# A minibinder at the surface of a bacterial DUF1844 protein

## The starting design

The starting design was a helical minibinder of 82 residues, modelled against a bacterial DUF1844 domain-containing protein. Nothing was assayed, and all structures and effects on binding were computed predictions.

Target sequence: MNDQEKNCECPEGRVKNRDGKCVMPAVSFISLILSLNTTALFHLGALPHPETGQKSMDLELVRNSIDTLVMLEEKTKGNLEKDEQELMDRVLYELKMRFIKAKDGRSQE

Starting binder sequence: SRRAEEALRALVVGNLGLEIRQFERAGREGAAAVYRRVLEEFEADLSPEVRRRLREIFDKHRDSSDPTAEIRDALRFLRSLD

Here is the predicted structure of the unmutated complex.
């Protein structure tokens, strides 16, 4: 779909720096948690696909994102900064609640 | 409680704002536009005070390439909603 003239768009995952060059964004534990959250919300049908605007649901992939976050929480136990732990707690709480609602009869957000 | 439910919605709004900024910086304006419409829908369910505060936090950090400080501000605010 994209044409060959990509002066306004970077390859997947990259962003333009001040020089207009496409680079990978900085990595942090915060950004990892947010990425997993976004993926889970998409598979919950809470967010549309950013290219097509279409929503879908795949509860197995939601469970996978939640399980990934739980595994990360265990592996980092006692080693997270306060704000990292708080973000993790809020994201897990939200995703688990949405997952239960989706399994039990569908609530649309 | 209603305060807890609003805090959950506010987290989604904050996350969407960060995603939109990343799409804009990647030059993916079509994707940004899709998510702006979603953001408007979620924001409509927030009280005007919460909506205003989240936009202030988003604007304060609009030039940052690292969401850490923005998320810390958002978490501080969300604690006041619990």
């Amino acid at each position: 779909m994209n044409d060959q003239e990509k002066n306004c768009e970077c390859p997947e995952g990259r962003v333009k720096n001040r020089d207009g060059k496409c680079v990978m964004p900085a990595v942090s534990f915060i950004s990892l948690i947010l990425s997993l959250n976004t993926t889970a919300l998409f598979h919950l049908g809470a967010l549309p696909h950013p290219e097509t605007g279409q929503k879908s649901m795949d509860l197995e992939l939601v469970r996978n994102s939640i399980d990934t976050l739980v595994m990360l929480e265990e592996k980092t136990k006692g080693n997270l900064e306060k704000d990292e732990q708080e973000l993790m707690d809020r994201v897990l709480y939200e995703l688990k609640m949405r997952f239960i609602k989706a399994k039990d009869g569908r609530s649309q957000e | 409680s209603r305060r807890a439910e609003e805090a959950l919605r506010a987290l989604v709004v904050g996350n969407l704002g960060l995603e939109i900024r990343q799409f804009e910086r990647a030059g993916r304006e079509g994707a940004a536009a899709v998510y702006r419409r979603v953001l408007e829908e979620f924001e409509a369910d927030l009280s005007p005070e919460v909506r205003r505060r989240l936009r202030e936090i988003f604007d304060k950090h609009r030039d940052s390439s690292d969401p850490t400080a923005e998320i810390r501000d958002a978490l501080r605010f969300l604690r006041s909603l619990d």

Binder helix 1 ran from target Tyr93 and Glu94, past Thr38, to Cys10, Val15 and Lys16. Helix 2 lay against the target loop carrying Leu47, Pro48 and Pro50. Helix 4 covered target Ile30, Leu34 and Leu87 and presented arginines to an acidic patch formed by Glu81, Asp83 and Glu86.

All swaps were made in the binder. Each candidate was built from the running best, initially the starting design, and compared with it.

## Helix 4 and helix 1

Swapping glutamine 22 to valine, isoleucine 71 to phenylalanine and leucine 75 to lysine was predicted to strongly disfavor binding to the target. Binder Gln22 had grazed target Val15 and Pro25, Ile71 had rested on Ile30 and Leu34, and Leu75 had lain against Asp83, Glu86 and Leu87. The candidate could not be placed reliably. Added bulk or charge may have disturbed the hydrophobic packing of helix 4, but the swaps' effects were not separated.

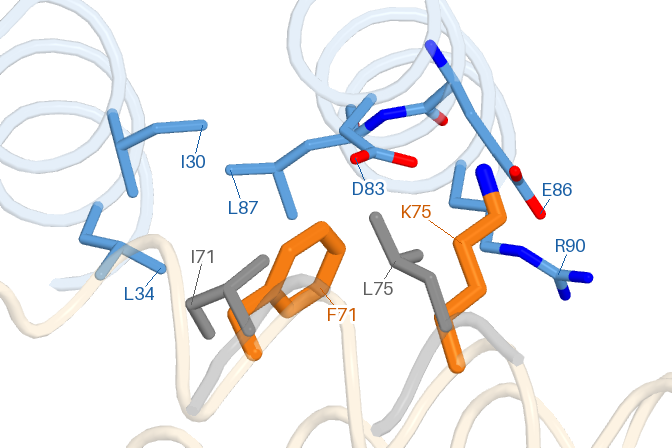
Leucine 75 to lysine and isoleucine 71 to phenylalanine, laid onto the earlier pose, with old side chains gray, new ones orange, and target Ile30, Leu34, Asp83, Glu86 and Leu87 blue. Each close-up shows one of several predicted models, with close polar atoms joined by dashes; some don't hold up in repeat predictions, and the text doesn't count them.

The candidate with glycine 27 to tryptophan, arginine 79 to glutamate and aspartate 82 to tyrosine was a much weaker predicted binder than the running best. Binder Gly27 had only skimmed target Glu9, whereas Arg79 and Asp82 had formed salt bridges with target Glu86 and Arg90, respectively. No trustworthy complex emerged. Removing both charge pairings was a plausible cause, although a tryptophan in place of a loop glycine could also have contributed.

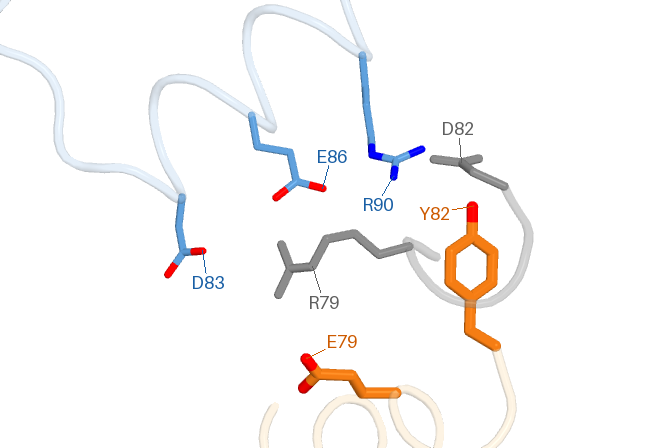
Aspartate 82 to tyrosine and arginine 79 to glutamate, laid onto the earlier pose beside target Asp83, Glu86 and Arg90.

Checked in silico, leucine 11 to phenylalanine, arginine 25 to glutamine and arginine 28 to glycine together looked like a severe downgrade. Binder Leu11 had leaned on target Arg90, Arg25 had met Val15 and the Lys16 backbone, and Arg28 had paired with Glu51. The swaps altered packing and removed a salt-bridging side chain at once, and without a dependable pose none could be singled out.

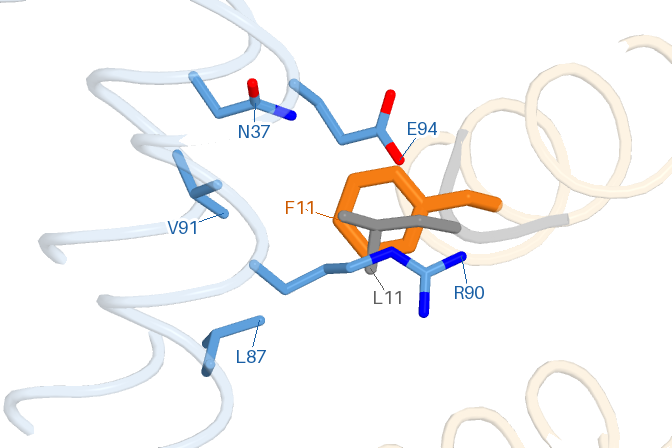
Leucine 11 to phenylalanine, with target Asn37, Leu87, Arg90, Val91 and Glu94.

The next candidate carried only arginine 79 to asparagine, which greatly worsened modelled binding. Binder Arg79, on helix 4, had both lain against target Glu86 and paired with its charge. The new binding geometry was uncertain, but short, neutral asparagine probably lacked the reach and charge suited to this acidic patch.

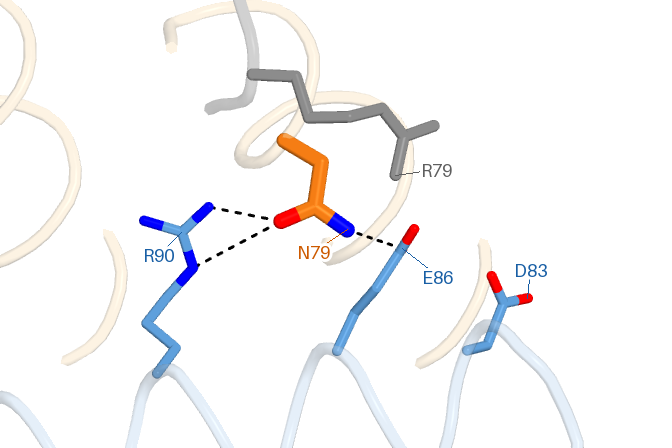
Arginine 79 to asparagine, with target Asp83, Glu86 and Arg90.

Predicted binding after swapping arginine 79 to tyrosine was far worse than that of the running best. Tyrosine offered bulk and a hydroxyl but could not form the salt bridge to target Glu86, and again no reliable pose resulted. Together with asparagine, it suggested that neither size nor polarity could stand in for arginine's charged group.

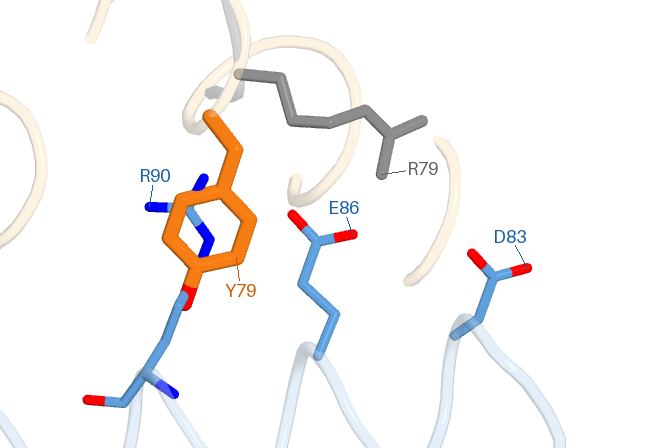
Arginine 79 to tyrosine, laid onto the earlier pose beside target Asp83, Glu86 and Arg90.

## The end of helix 1 and the neighboring helices

With glutamine 22 to tyrosine, computed binding went down sharply. Binder Gln22 had made only glancing contact with target Val15 and Pro25, and the candidate had no well-defined placement, so the contacts did not explain the loss. A rigid ring may have fitted poorly where a flexible amide had been accommodated.

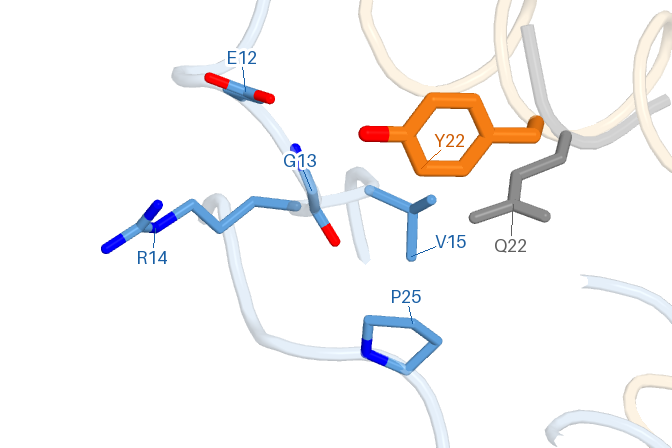
Glutamine 22 to tyrosine, laid onto the earlier pose beside target Glu12, Gly13, Arg14, Val15 and Pro25.

Swapping tyrosine 35 to leucine within helix 2 heavily disfavored predicted binding. Binder Tyr35 had nestled against target Leu47, Pro48 and Pro50 and hydrogen-bonded to the Pro48 backbone. The leucine candidate could not be positioned with confidence. Hydrophobicity alone was apparently insufficient, perhaps because proline rings pack particularly well against a broad aromatic face.

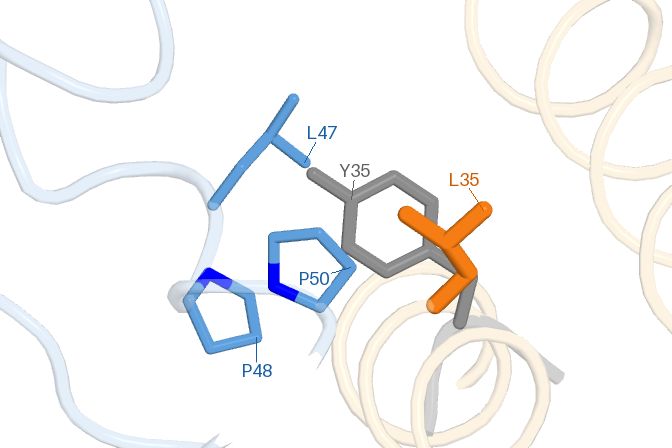
Tyrosine 35 to leucine, laid onto the earlier pose beside target Leu47, Pro48 and Pro50.

The arginine 25 to leucine candidate was a stronger predicted binder than the running best and replaced it. Near the end of helix 1, binder Leu25 kept both of the arginine's interactions, packing against target Val15 and sharing a backbone hydrogen bond with Lys16. The unchanged contacts did not account for the gain. Leucine may have been a better nonpolar partner for the valine, and it removed a positive charge near the lysine.

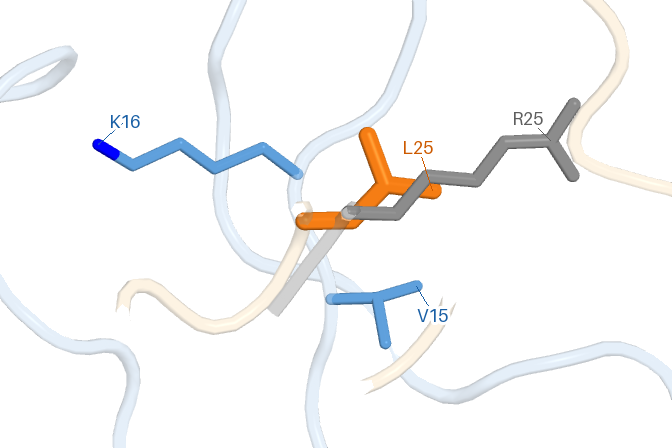
Arginine 25 to leucine, with target Val15 and Lys16.

Evaluated computationally, glutamate 19 to valine, leucine 75 to histidine and arginine 79 to lysine looked like a major downgrade. Binder Glu19 had hydrogen-bonded to target Thr38, Leu75 had contacted Asp83, Glu86 and Leu87, and Arg79 had bridged to both Asp83 and Glu86. No credible pose was obtained. Retaining a positive charge at position 79 did not rescue the combination, but lysine itself could not be judged apart from the other swaps.

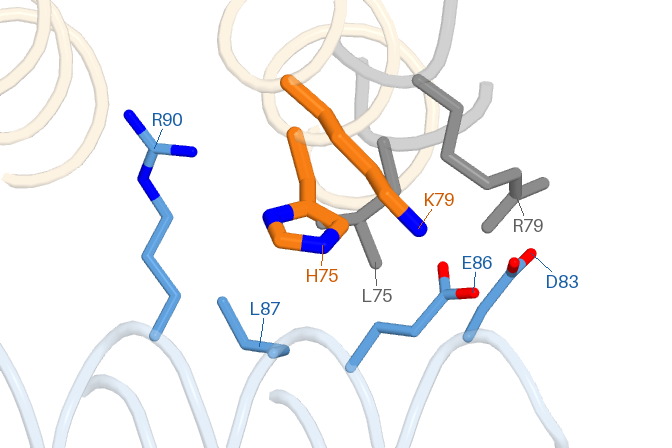
Leucine 75 to histidine and arginine 79 to lysine, with target Asp83, Glu86, Leu87 and Arg90.

Next came alanine 26 to valine, which worsened predicted binding by a wide margin. Binder Ala26 had sat against target Val15 and shared a backbone hydrogen bond with Cys10, whereas Val26 merely brushed Lys16. Neighboring Leu25 lost its packing and its backbone bond. Farther away, binder Leu11 left target Leu87, and binder Arg79 approached the like-charged target Lys82. The branched valine probably prevented the close approach that backbone pairing requires.

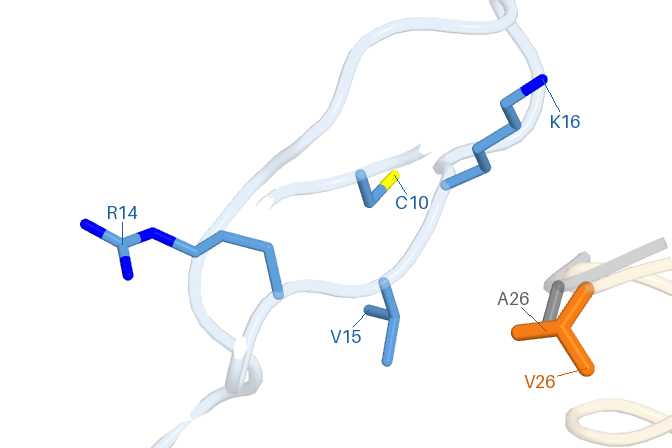
Alanine 26 to valine, with target Cys10, Arg14, Val15 and Lys16.

## The target's proline-bearing loop and helical face

Modelled binding after swapping valine 38 to serine was better than that of the running best, and the swap was carried forward with Leu25. Binder Val38, on helix 2, had packed against target Pro48, while the smaller serine only skirted Leu47 and Pro48. Binder Tyr35 lost its packing and hydrogen bond to Pro48, and binder Thr68 regained contact with target Ile30. These changes offered no clear explanation, although the binder may have settled more favorably as a whole.

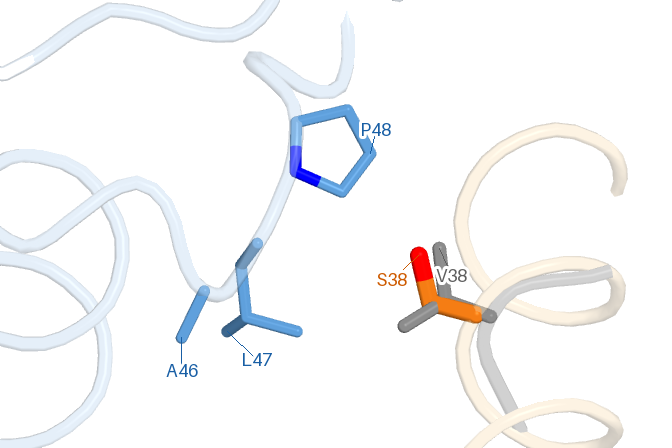
Valine 38 to serine, with target Ala46, Leu47 and Pro48.

With leucine 78 to lysine, predicted binding fell steeply. Both side chains lay against target Arg90 from helix 4, but in the candidate binder Asp82 lost its salt bridge to that arginine. Binder Leu75 also parted from target Leu87, and binder Arg72 from Ile30. A positive charge beside Arg90 plausibly repelled it and unsettled the helix.

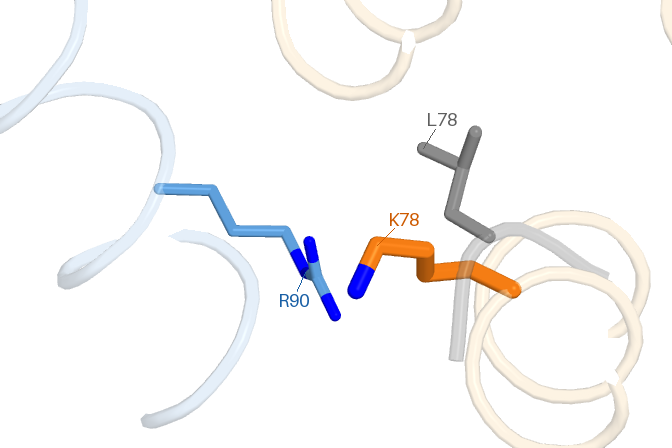
Leucine 78 to lysine, with target Arg90.

Swapping asparagine 15 to valine, glycine 27 to histidine and proline 67 to glutamate was computed to strongly disfavor binding. Binder Val15 kept the asparagine's contact with target Leu34. His27 lay against target Lys16, where glycine had grazed Cys8 and Glu9, and Glu67 turned a faint contact with target Ser31 into a hydrogen bond. However, binder Ala26 lost its backbone bond to target Cys10, and binder Arg72 left Ile30. The broken backbone bond echoed the Val26 candidate and may have outweighed the new contacts, though no swap was isolated.

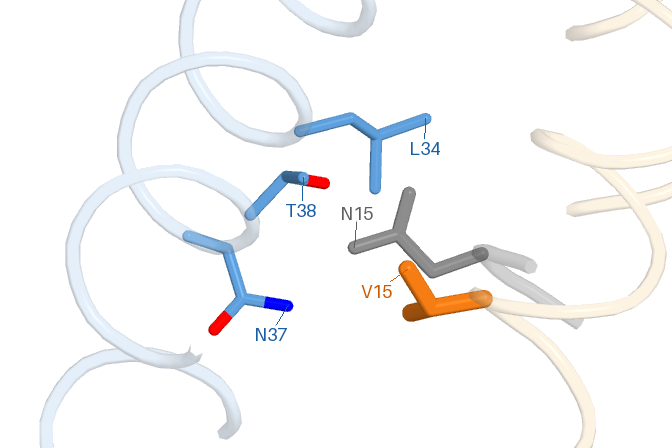
Asparagine 15 to valine, with target Leu34, Asn37 and Thr38.

The candidate combining leucine 8 to glycine, valine 12 to isoleucine and serine 65 to leucine was predicted to bind more strongly than the running best, and all three swaps were kept. Binder Leu8 had rested on target Tyr93 and Glu94, whereas Gly8 scarcely reached Glu94. Ile12 contacted target Leu41 as valine had, and position 65 had no consistent target contact with either side chain. Isoleucine may have filled the space at Leu41 better, but credit could not be assigned. Binder Arg72 again left target Ile30, so that loss alone was unlikely to explain the preceding declines.

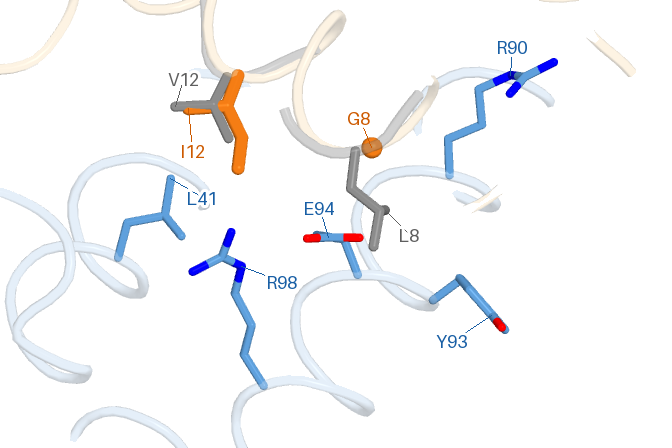
Valine 12 to isoleucine and leucine 8 to glycine, with target Leu41, Arg90, Tyr93, Glu94 and Arg98.

## The flank of helix 4 and helix 2

Checked in silico, serine 80 to threonine looked like an even trade and was not retained. Neither side chain engaged the target consistently, despite lying next to binder Arg79. The extra methyl group presumably fell outside the interface.

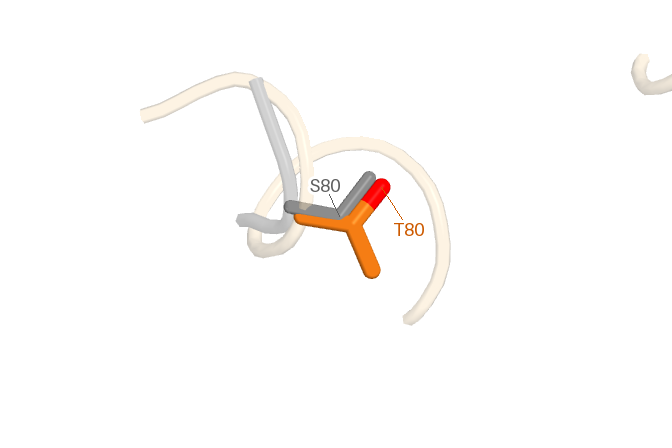
Serine 80 to threonine, with no target residue near enough to be drawn.

Another candidate carried tyrosine 35 to tryptophan, which left predicted binding about the same and was not adopted. In the running best, binder Tyr35 had packed against target Pro50. Trp35 additionally reached Thr38, Leu47 and Pro48 and hydrogen-bonded to the Pro48 backbone. Meanwhile, binder Glu19 lost its packing against target Thr38, and binder Val34 against Pro50. The larger ring may simply have taken over surface from its neighbors.

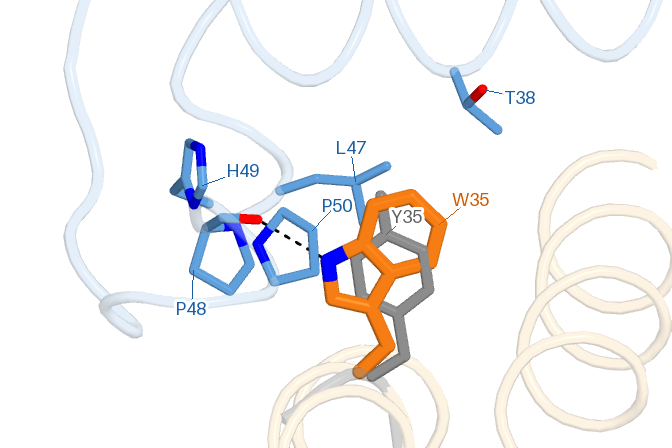
Tyrosine 35 to tryptophan, with target Thr38, Leu47, Pro48, His49 and Pro50.

Computed binding after swapping glutamate 29 to leucine was on par with that of the running best, which stayed unchanged. This helix 2 position had no persistent target contact before or after. The salt bridge from binder Glu41 to target Lys55 disappeared, suggesting that it had contributed little.

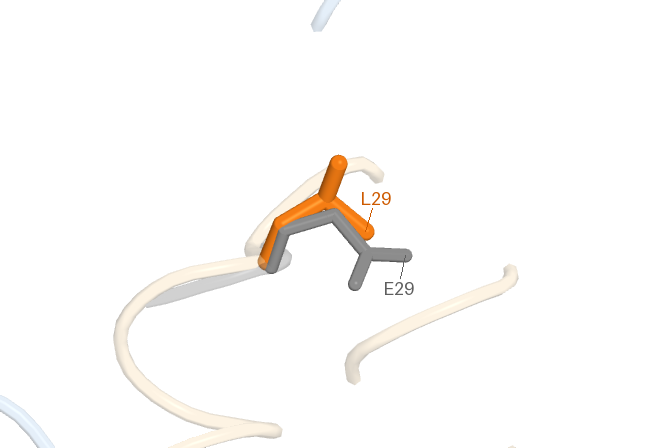
Glutamate 29 to leucine, with no target residue within drawing distance.

## The complete interface

The best design overall carried leucine 8 to glycine, valine 12 to isoleucine, arginine 25 to leucine, valine 38 to serine and serine 65 to leucine. Its predicted binding was far better than that of the starting design, and its interface was modelled with confidence.

Final binder sequence: SRRAEEAGRALIVGNLGLEIRQFELAGREGAAAVYRRSLEEFEADLSPEVRRRLREIFDKHRDSLDPTAEIRDALRFLRSLD

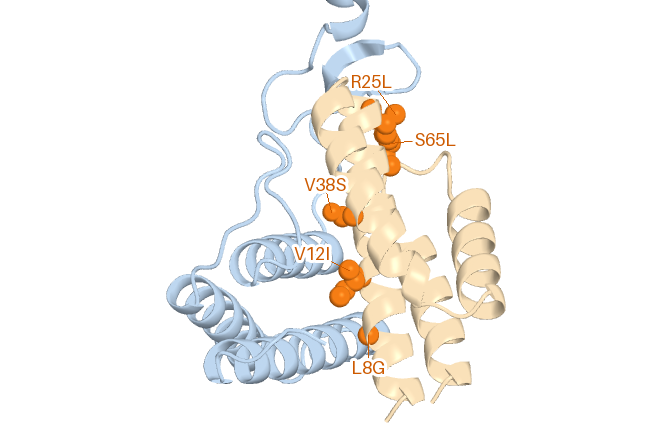
The whole final complex, with the target pale blue, the binder pale orange, and side chains that differ from the start shown as orange spheres.

Along helix 4, the predictions favored nonpolar packing bordered by complementary charges. Binder Ile71 and Leu75 covered the patch of target Ile30, Leu34 and Leu87, while Arg72 and Arg79 met the acidic patch and Asp82 paired with target Arg90. Single swaps gave the clearest support to arginine over neutral residues at position 79 and to leucine over lysine at 78.

On helix 1, binder Leu11, Ile12 and Leu16 supplied nonpolar contacts. At its end, the predictions favored glutamine over tyrosine at position 22, leucine at 25 and a small alanine at 26, with backbone bonds to target Lys16 and Cys10 intact. Against the target's proline-bearing loop, they favored an aromatic ring at binder position 35, either tyrosine or tryptophan, and serine over valine at 38.

The changes to avoid, by these predictions, were added bulk at binder positions 22 and 26, loss of the ring at 35, a positive charge at 78 and loss of the positive charge at 79.